# Nanobody substitutions against ABHD10

The target is Palmitoyl-protein thioesterase ABHD10, mitochondrial, from Gammaproteobacteria, possibly a single domain of it.

Target sequence: MINPTVVFSHGQESGPWGTKINAMSKEAQSLGFEVESIDYQGISDPTERVQKLEKFCSKLEKPPVLIGSSMGGYVATAAAMNVNAIGLFVLAPAYFMPGYEDLMPAPPKIPIVIVHGWRDDVVPVSNSIRFASDCYAELHIVDGDHRLTSNIKEINFFLKNFLTRIVG

Starting nanobody, numbered sequentially along the chain: QVQLQESGGGLVQPGGSLRLSCAASGTISGIWYLGWYRQAPGKERELVASITTRGRIHYAESVEGRFTISRDNVKNTLYLQMNSLKPEDTAMYYCRDLFGDSWGQGTQVTVSS

The two are predicted to dock like this:
Amino acid sequence: MINPTVVFSHGQESGPWGTKINAMSKEAQSLGFEVESIDYQGISDPTERVQKLEKFCSKLEKPPVLIGSSMGGYVATAAAMNVNAIGLFVLAPAYFMPGYEDLMPAPPKIPIVIVHGWRDDVVPVSNSIRFASDCYAELHIVDGDHRLTSNIKEINFFLKNFLTRIVG
Amino acid sequence: QVQLQESGGGLVQPGGSLRLSCAASGTISGIWYLGWYRQAPGKERELVASITTRGRIHYAESVEGRFTISRDNVKNTLYLQMNSLKPEDTAMYYCRDLFGDSWGQGTQVTVSS
């Protein structure tokens, strides 16, 4: 039996194989997970991105683990219940953006890890604190900015622990 | 990466109007979430208005009914029409991709008699 597929969702300004996704996919593969990274380039609307993620996951035989960054973190969170995800791992997720708070889904009742930077000037870390406090998600706040590219070692440490628990 | 440049600020009397422009170095049709921020001296930057590619708009409570945001994806320009200006509206105004990495120089709006 193979592990569930880890499905990555990138942010607005990145692509499916940016620096963070490449590093995280190598970590997941080293643990025996299959990885898929959806290419959202050309789709600006996060609701359409959620639909693309849901359509992709509907073809999977096993429930996925969803990973996302920024807008992709919101997209993964919004899709999680509809695709029966077994875990959610998000980086600087675009939660509670001004004027769009009504788009927030009910928190999925699955294991959730959030990693957010103290110095994030795009998505305030307080938005992740708010979300995590509402559903008791595991929250790691690190010394980083919105992109978290200086924190890849920390991210992969948290990801390894998370994925090990999901399958263990 | 699209660069955004603010213009159209100036000195205006209370009750007056200004139209700010935000010119892009490239296409903005792929930038979902654009907005105007402002920063008064000694205060934090605050979001004034935002608009999506689908035309969904948000205004800060302090400017609702007086300001109008719009975007022109053909001309690659974001606008802020500011009417019924008050001294409290005095600030440096910035346009931004809300997921962008940096702030521009901004354009100064001063409302004073």

All structures and binding outcomes here are predicted by computation, and none has been measured.

## Round 1: Thr52→Tyr

Q: What does Thr52→Tyr do in the nanobody's CDR2 loop?

A: The variant is inferior by the score, so the starting design remains the incumbent, the best so far. Thr52 rests against target Tyr100, whereas the tyrosine variant cannot be placed with confidence. A plausible inference is that a second ring is too bulky here.

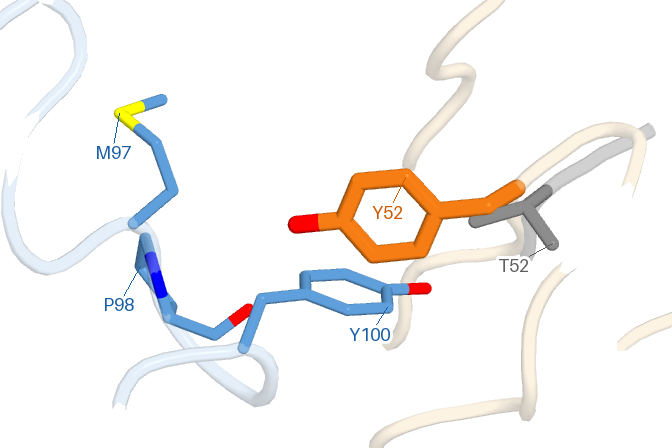
Thr52→Tyr, overlaid on the earlier pose near target Met97, Pro98 and Tyr100, with the old side chain gray, the new one orange and target residues blue. Each close-up shows one of several predicted models, with close polar atoms joined by dashes; the text follows the consensus of the predictions, so the two can differ.

## Round 2: Arg54→Lys

Q: How does Arg54→Lys, an exchange of positive side chains in CDR2, fare?

A: Lysine is superior by the score and joins the incumbent. Both residues form salt bridges with target Asp45 and Glu48. Positive charge suits this acidic pair, but the unchanged contacts do not explain lysine's advantage.

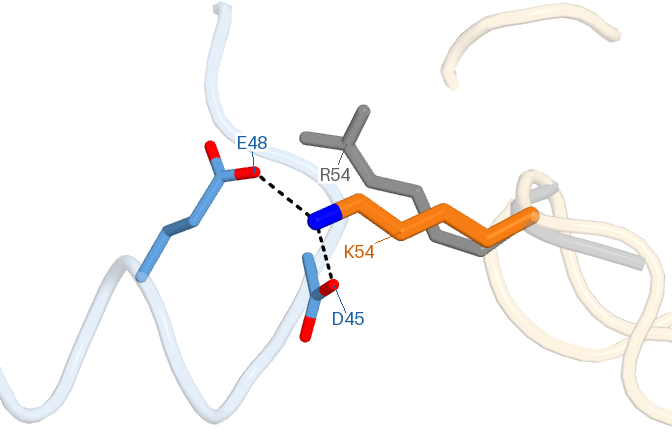
Arg54→Lys beside target Asp45 and Glu48.

## Round 3: Arg56→Leu

Q: What follows from Arg56→Leu, further along CDR2?

A: By the score the result is inferior, and arginine stays. Arg56 forms a salt bridge with target Asp102, hydrogen-bonds to the backbone of target Gly99, and meets target Tyr100 through both packing and its own backbone hydrogen bond. The leucine variant has no reliable pose, perhaps because a hydrocarbon side chain can supply neither charge nor hydrogen bonds.

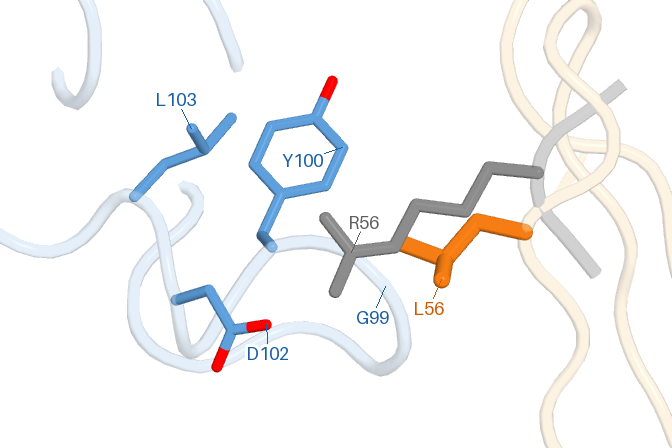
Arg56→Leu with target Gly99, Tyr100, Asp102 and Leu103.

## Round 4: Leu98→Pro

Q: What is the effect of Leu98→Pro in CDR3?

A: This design is superior by the score and becomes the incumbent. Leu98 only grazes target Met97 and Val122, and proline grazes just Val122.

More happens elsewhere. Binder Trp32 leaves target Ser44 and Asp45 for Leu103, binder Lys54 gains packing on target Asp45, and binder Phe99 on target Val122. Binder Tyr33 loses its hydrogen bond to the backbone of target Pro98. Proline restricts the backbone, so it may help by shaping the loop and reseating other residues.

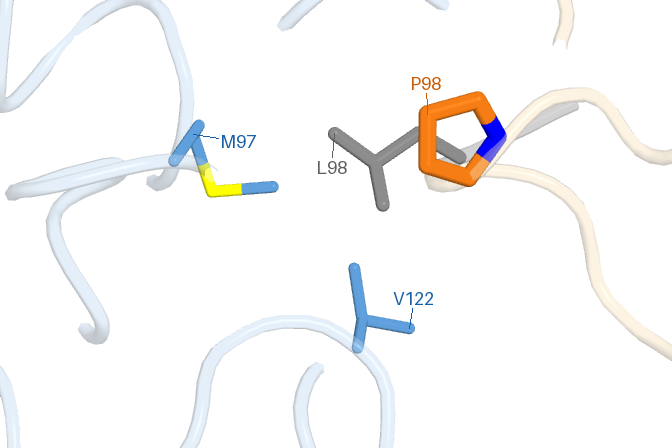
Leu98→Pro near target Met97 and Val122.

## Round 5: Arg56→Met

Q: How does Arg56→Met, a long but uncharged replacement in CDR2, compare?

A: It is far inferior by the score and is dropped. Methionine keeps the packing and backbone hydrogen bond with target Tyr100, but loses the links to target Gly99 and Asp102. A salt bridge gained between binder Lys54 and target Asp45 does not compensate. Together with leucine, this suggests that arginine's charged, hydrogen-bonding tip matters.

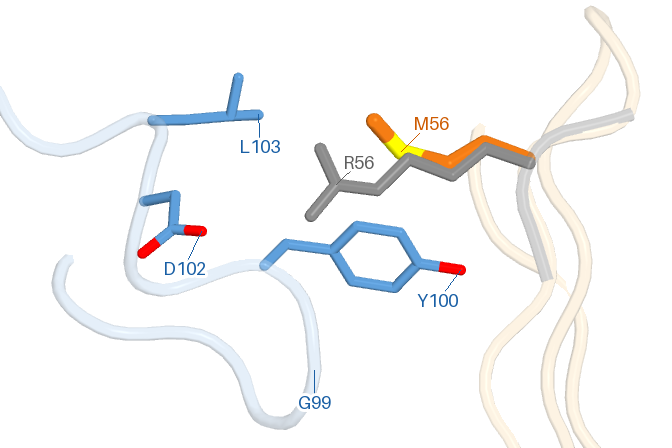
Arg56→Met alongside target Gly99, Tyr100, Asp102 and Leu103.

## Round 6: Phe99→Trp

Q: What happens when Phe99→Trp enlarges an aromatic side chain in CDR3?

A: The score rates the variant far inferior, so phenylalanine is retained. Phe99 nestles against target Gln12, Ala94, Met97 and Val122, a mostly nonpolar group. With tryptophan, no dependable binding arrangement emerges. The space probably accommodates one ring more readily than two fused rings.

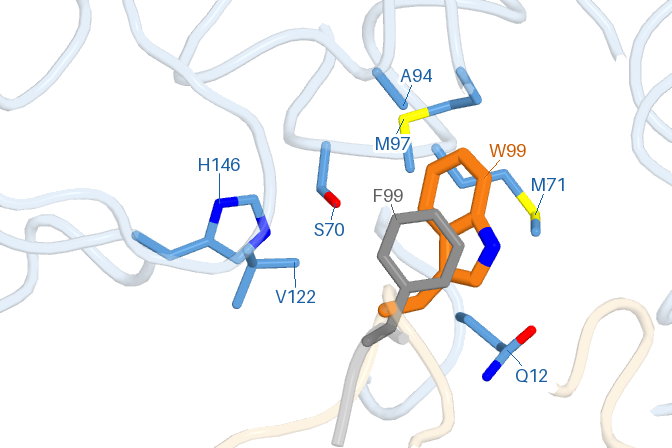
Phe99→Trp among target Gln12, Ser70, Met71, Ala94, Met97, Val122 and His146.

## Round 7: Thr53→Leu

Q: Where does Thr53→Leu in CDR2 leave the design?

A: It ends up far inferior by the score, and the incumbent stands. Thr53 hydrogen-bonds to target Ser44, while the leucine variant's placement is uncertain. Leucine is larger and lacks a hydroxyl, either of which could make it a poor neighbour for serine.

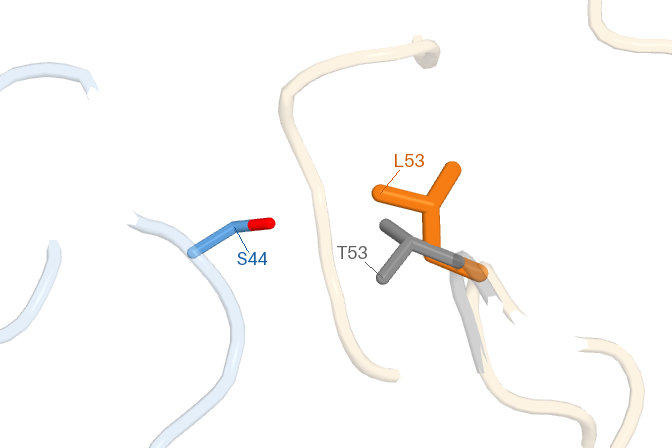
Thr53→Leu next to target Ser44.

## Round 8: Ile31→Phe

Q: What comes of Ile31→Phe in CDR1?

A: The substitution is far inferior by the score and is not kept. Ile31 merely brushes target Gln12 and Ser44, whereas phenylalanine presses against target Gln12 and Glu13. Binder Asp101 gains packing on target Arg147, and binder Trp103 a hydrogen bond to target Asp121, but binder Thr53 loses its bond to target Ser44.

The ring may suit its polar neighbours poorly or shift the nanobody. Added contacts need not improve predicted binding.

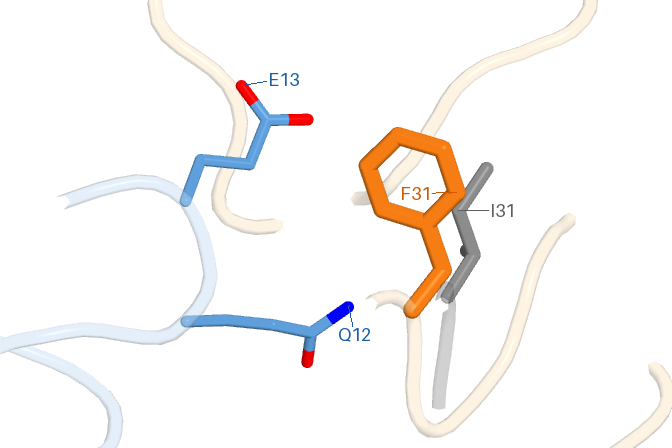
Ile31→Phe with target Gln12 and Glu13.

## Round 9: Thr53→Pro

Q: How does CDR2 respond to Thr53→Pro?

A: Proline is inferior by the score, leaving threonine in place. The hydrogen bond to target Ser44 disappears, and no lasting contact replaces it. Binder Trp32 also loses a backbone hydrogen bond to target Gln12, and binder Lys54 its packing on target Asp45. As with leucine, the missing hydroxyl is a likely cause, and proline may also distort the loop.

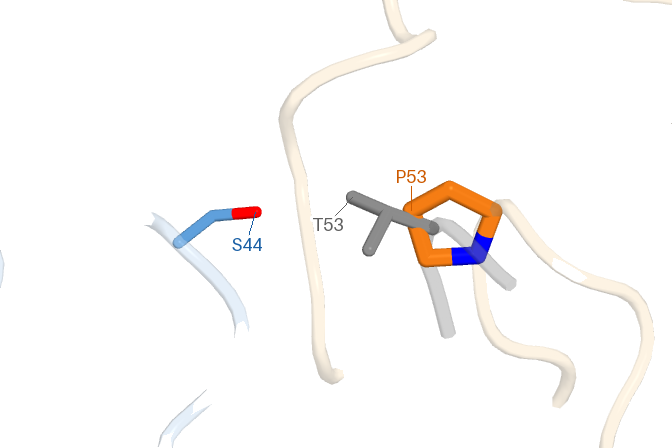
Thr53→Pro beside target Ser44.

## Round 10: Thr53→Ser

Q: And Thr53→Ser, which removes a methyl group at the same position?

A: The score finds serine superior, and it is carried forward. The hydrogen bond to target Ser44 survives, and binder Trp32 gains packing on target Met97. All three replacements fit the inference that this position favors a hydroxyl with little bulk around it.

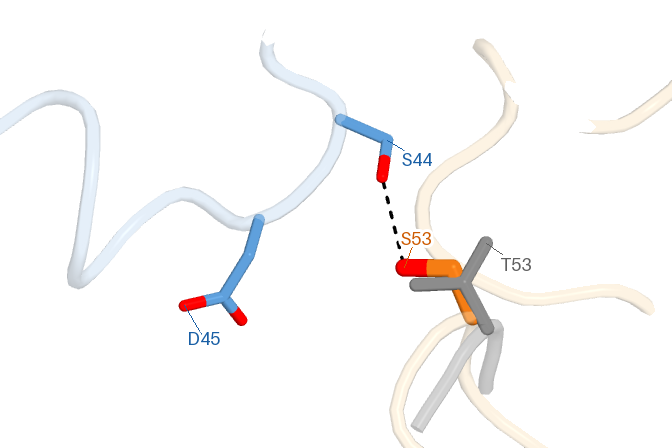
Thr53→Ser near target Ser44 and Asp45.

## Round 11: Trp32→Phe

Q: What does Trp32→Phe, a smaller aromatic in CDR1, bring?

A: The outcome is far inferior by the score, so tryptophan stays. Trp32 spans target Pro46, Met71, Met97, Tyr100 and Leu103. Phenylalanine keeps Pro46, Met71 and the backbone hydrogen bond to target Gln12, but trades the rest for the polar target residues Ser44 and Asp45.

Binder Ser50 loses its hold on target Tyr100, while binder His58 gains packing on target Pro98 and binder Phe99 on target Ser70. One ring seems too small to cover this hydrophobic patch.

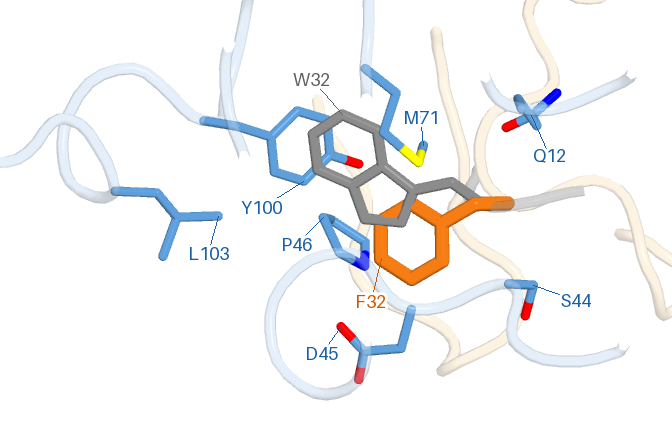
Trp32→Phe amid target Gln12, Ser44, Asp45, Pro46, Met71, Tyr100 and Leu103.

## Round 12: Ser50→Thr/Asp97→Asn

Q: How does Ser50→Thr/Asp97→Asn, spanning CDR2 and CDR3, perform?

A: The pair is far inferior by the score, and neither substitution is adopted. Thr50 keeps serine's hydrogen bond to target Tyr100 but not its packing. Asp97 bonds to target Gln12 while lying near the like-charged target Glu13; neutral Asn97 hydrogen-bonds to both.

That looks helpful, and binder Phe99 gains packing on target Gln12. However, binder Ser29, Trp32 and framework Leu47 lose contact with target Ser44, Met97 and Pro98, respectively. Neither substitution is tested alone, so the decline cannot be assigned to one.

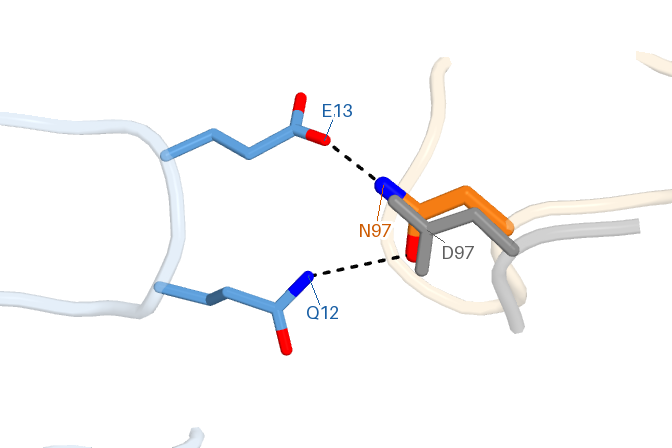
Asp97→Asn with target Gln12 and Glu13.

## Round 13: Ser29→Asp/Thr52→Ser

Q: What results from Ser29→Asp/Thr52→Ser, in CDR1 and CDR2?

A: This combination is superior by the score, and both substitutions enter the incumbent. Ser29 has a backbone hydrogen bond to target Ser44, which Asp29 only skims. Ser52 lies against target Tyr100 as threonine does, while binder Ser50 loses its bond and packing there. These contacts do not account for the gain, and neither substitution can take the credit alone.

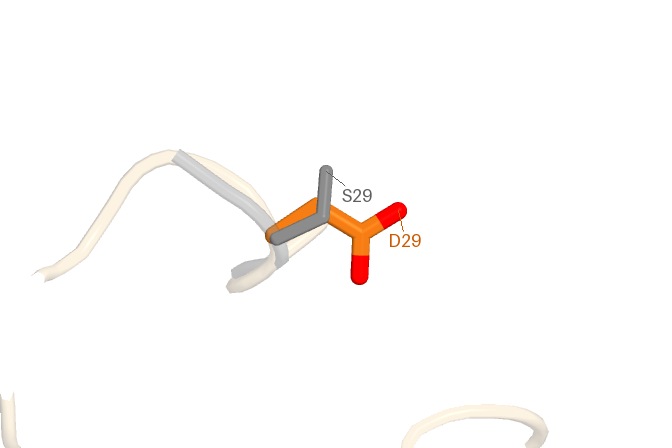
Ser29→Asp, with no target residue close enough to be drawn.

## Round 14: Trp32→Phe

Q: How does Trp32→Phe behave in the new incumbent?

A: It is again far inferior by the score and is discarded. Phenylalanine touches only target Ser44, Asp45 and Pro46, giving up the backbone hydrogen bond to target Gln12 and the packing on target Met71, Met97, Tyr100 and Leu103. Binder Ser52 gains a backbone bond to target Tyr100, and binder His58 packing on target Pro98. The same result in two backgrounds supports the inference that tryptophan's breadth matters.

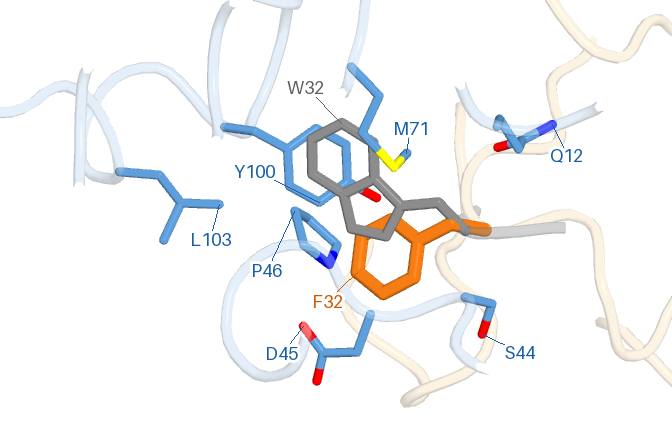
Trp32→Phe with target Gln12, Ser44, Asp45, Pro46, Met71, Tyr100 and Leu103.

## Round 15: Asp101→Ser

Q: What does removing a CDR3 charge through Asp101→Ser do?

A: The two designs are about level by the score, so the incumbent keeps aspartate. Its salt bridge with target Arg147 vanishes, serine finds no stable partner, and binder Phe99 gains packing on target Gln12. The bridge may contribute little, or the new packing may offset its loss.

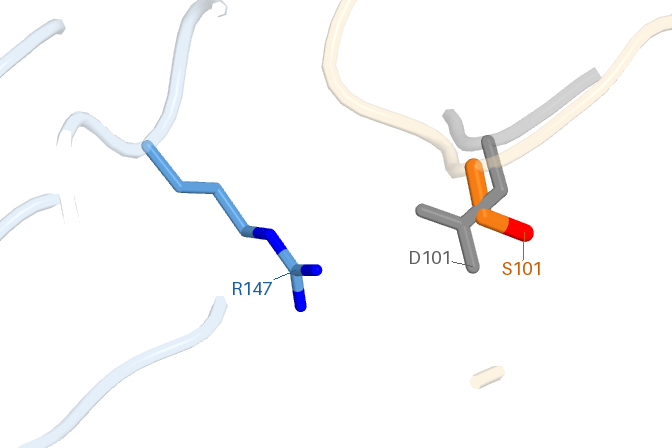
Asp101→Ser near target Arg147.

## Round 16: Gly100→Ser

Q: What about Gly100→Ser, also in CDR3?

A: The score is essentially unchanged, and glycine remains. Gly100 has no persistent target contact, and serine only brushes target Val122. There appears to be room for a small side chain but little for it to do.

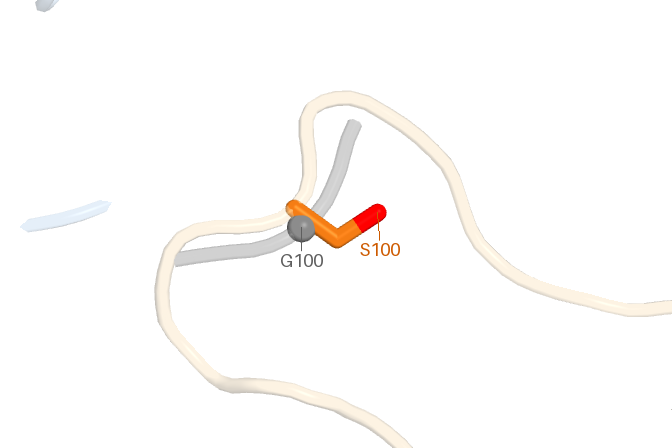
Gly100→Ser, with no target residue near enough to be shown.

## The final design and what the target wants

The best design carries Ser29→Asp/Thr52→Ser/Thr53→Ser/Arg54→Lys/Leu98→Pro. It is far superior to the start by the score, and its interface is predicted with moderate confidence.

Final sequence: QVQLQESGGGLVQPGGSLRLSCAASGTIDGIWYLGWYRQAPGKERELVASISSKGRIHYAESVEGRFTISRDNVKNTLYLQMNSLKPEDTAMYYCRDPFGDSWGQGTQVTVSS

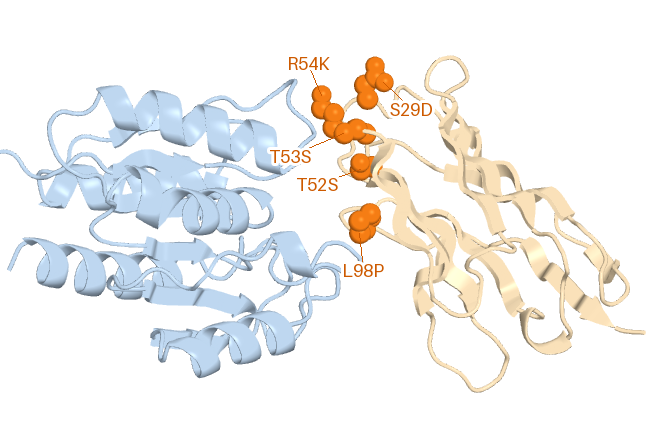
The whole final complex, with the target pale blue, the binder pale orange and side chains that differ from the start as orange spheres.

The predictions favor two aromatic anchors of particular sizes. Binder Trp32 covers target Pro46, Met71, Met97, Tyr100 and Leu103, while binder Phe99 fits against target Ala94, Met97 and Val122. Proline at binder position 98 is preferred to leucine, possibly for loop shape.

In CDR2, they favor Arg56 reaching target Gly99, Tyr100 and Asp102, Lys54 facing target Asp45 and Glu48, and the small hydroxyl of Ser53 bonding to target Ser44. Binder Ser52 and Asp29 are supported only as a pair, and binder positions 100 and 101 tolerate serine.

The predictions argue against shrinking binder Trp32, enlarging binder Phe99, putting rings at binder positions 31 or 52, using nonpolar side chains at 53 or 56, and combining Ser50→Thr/Asp97→Asn.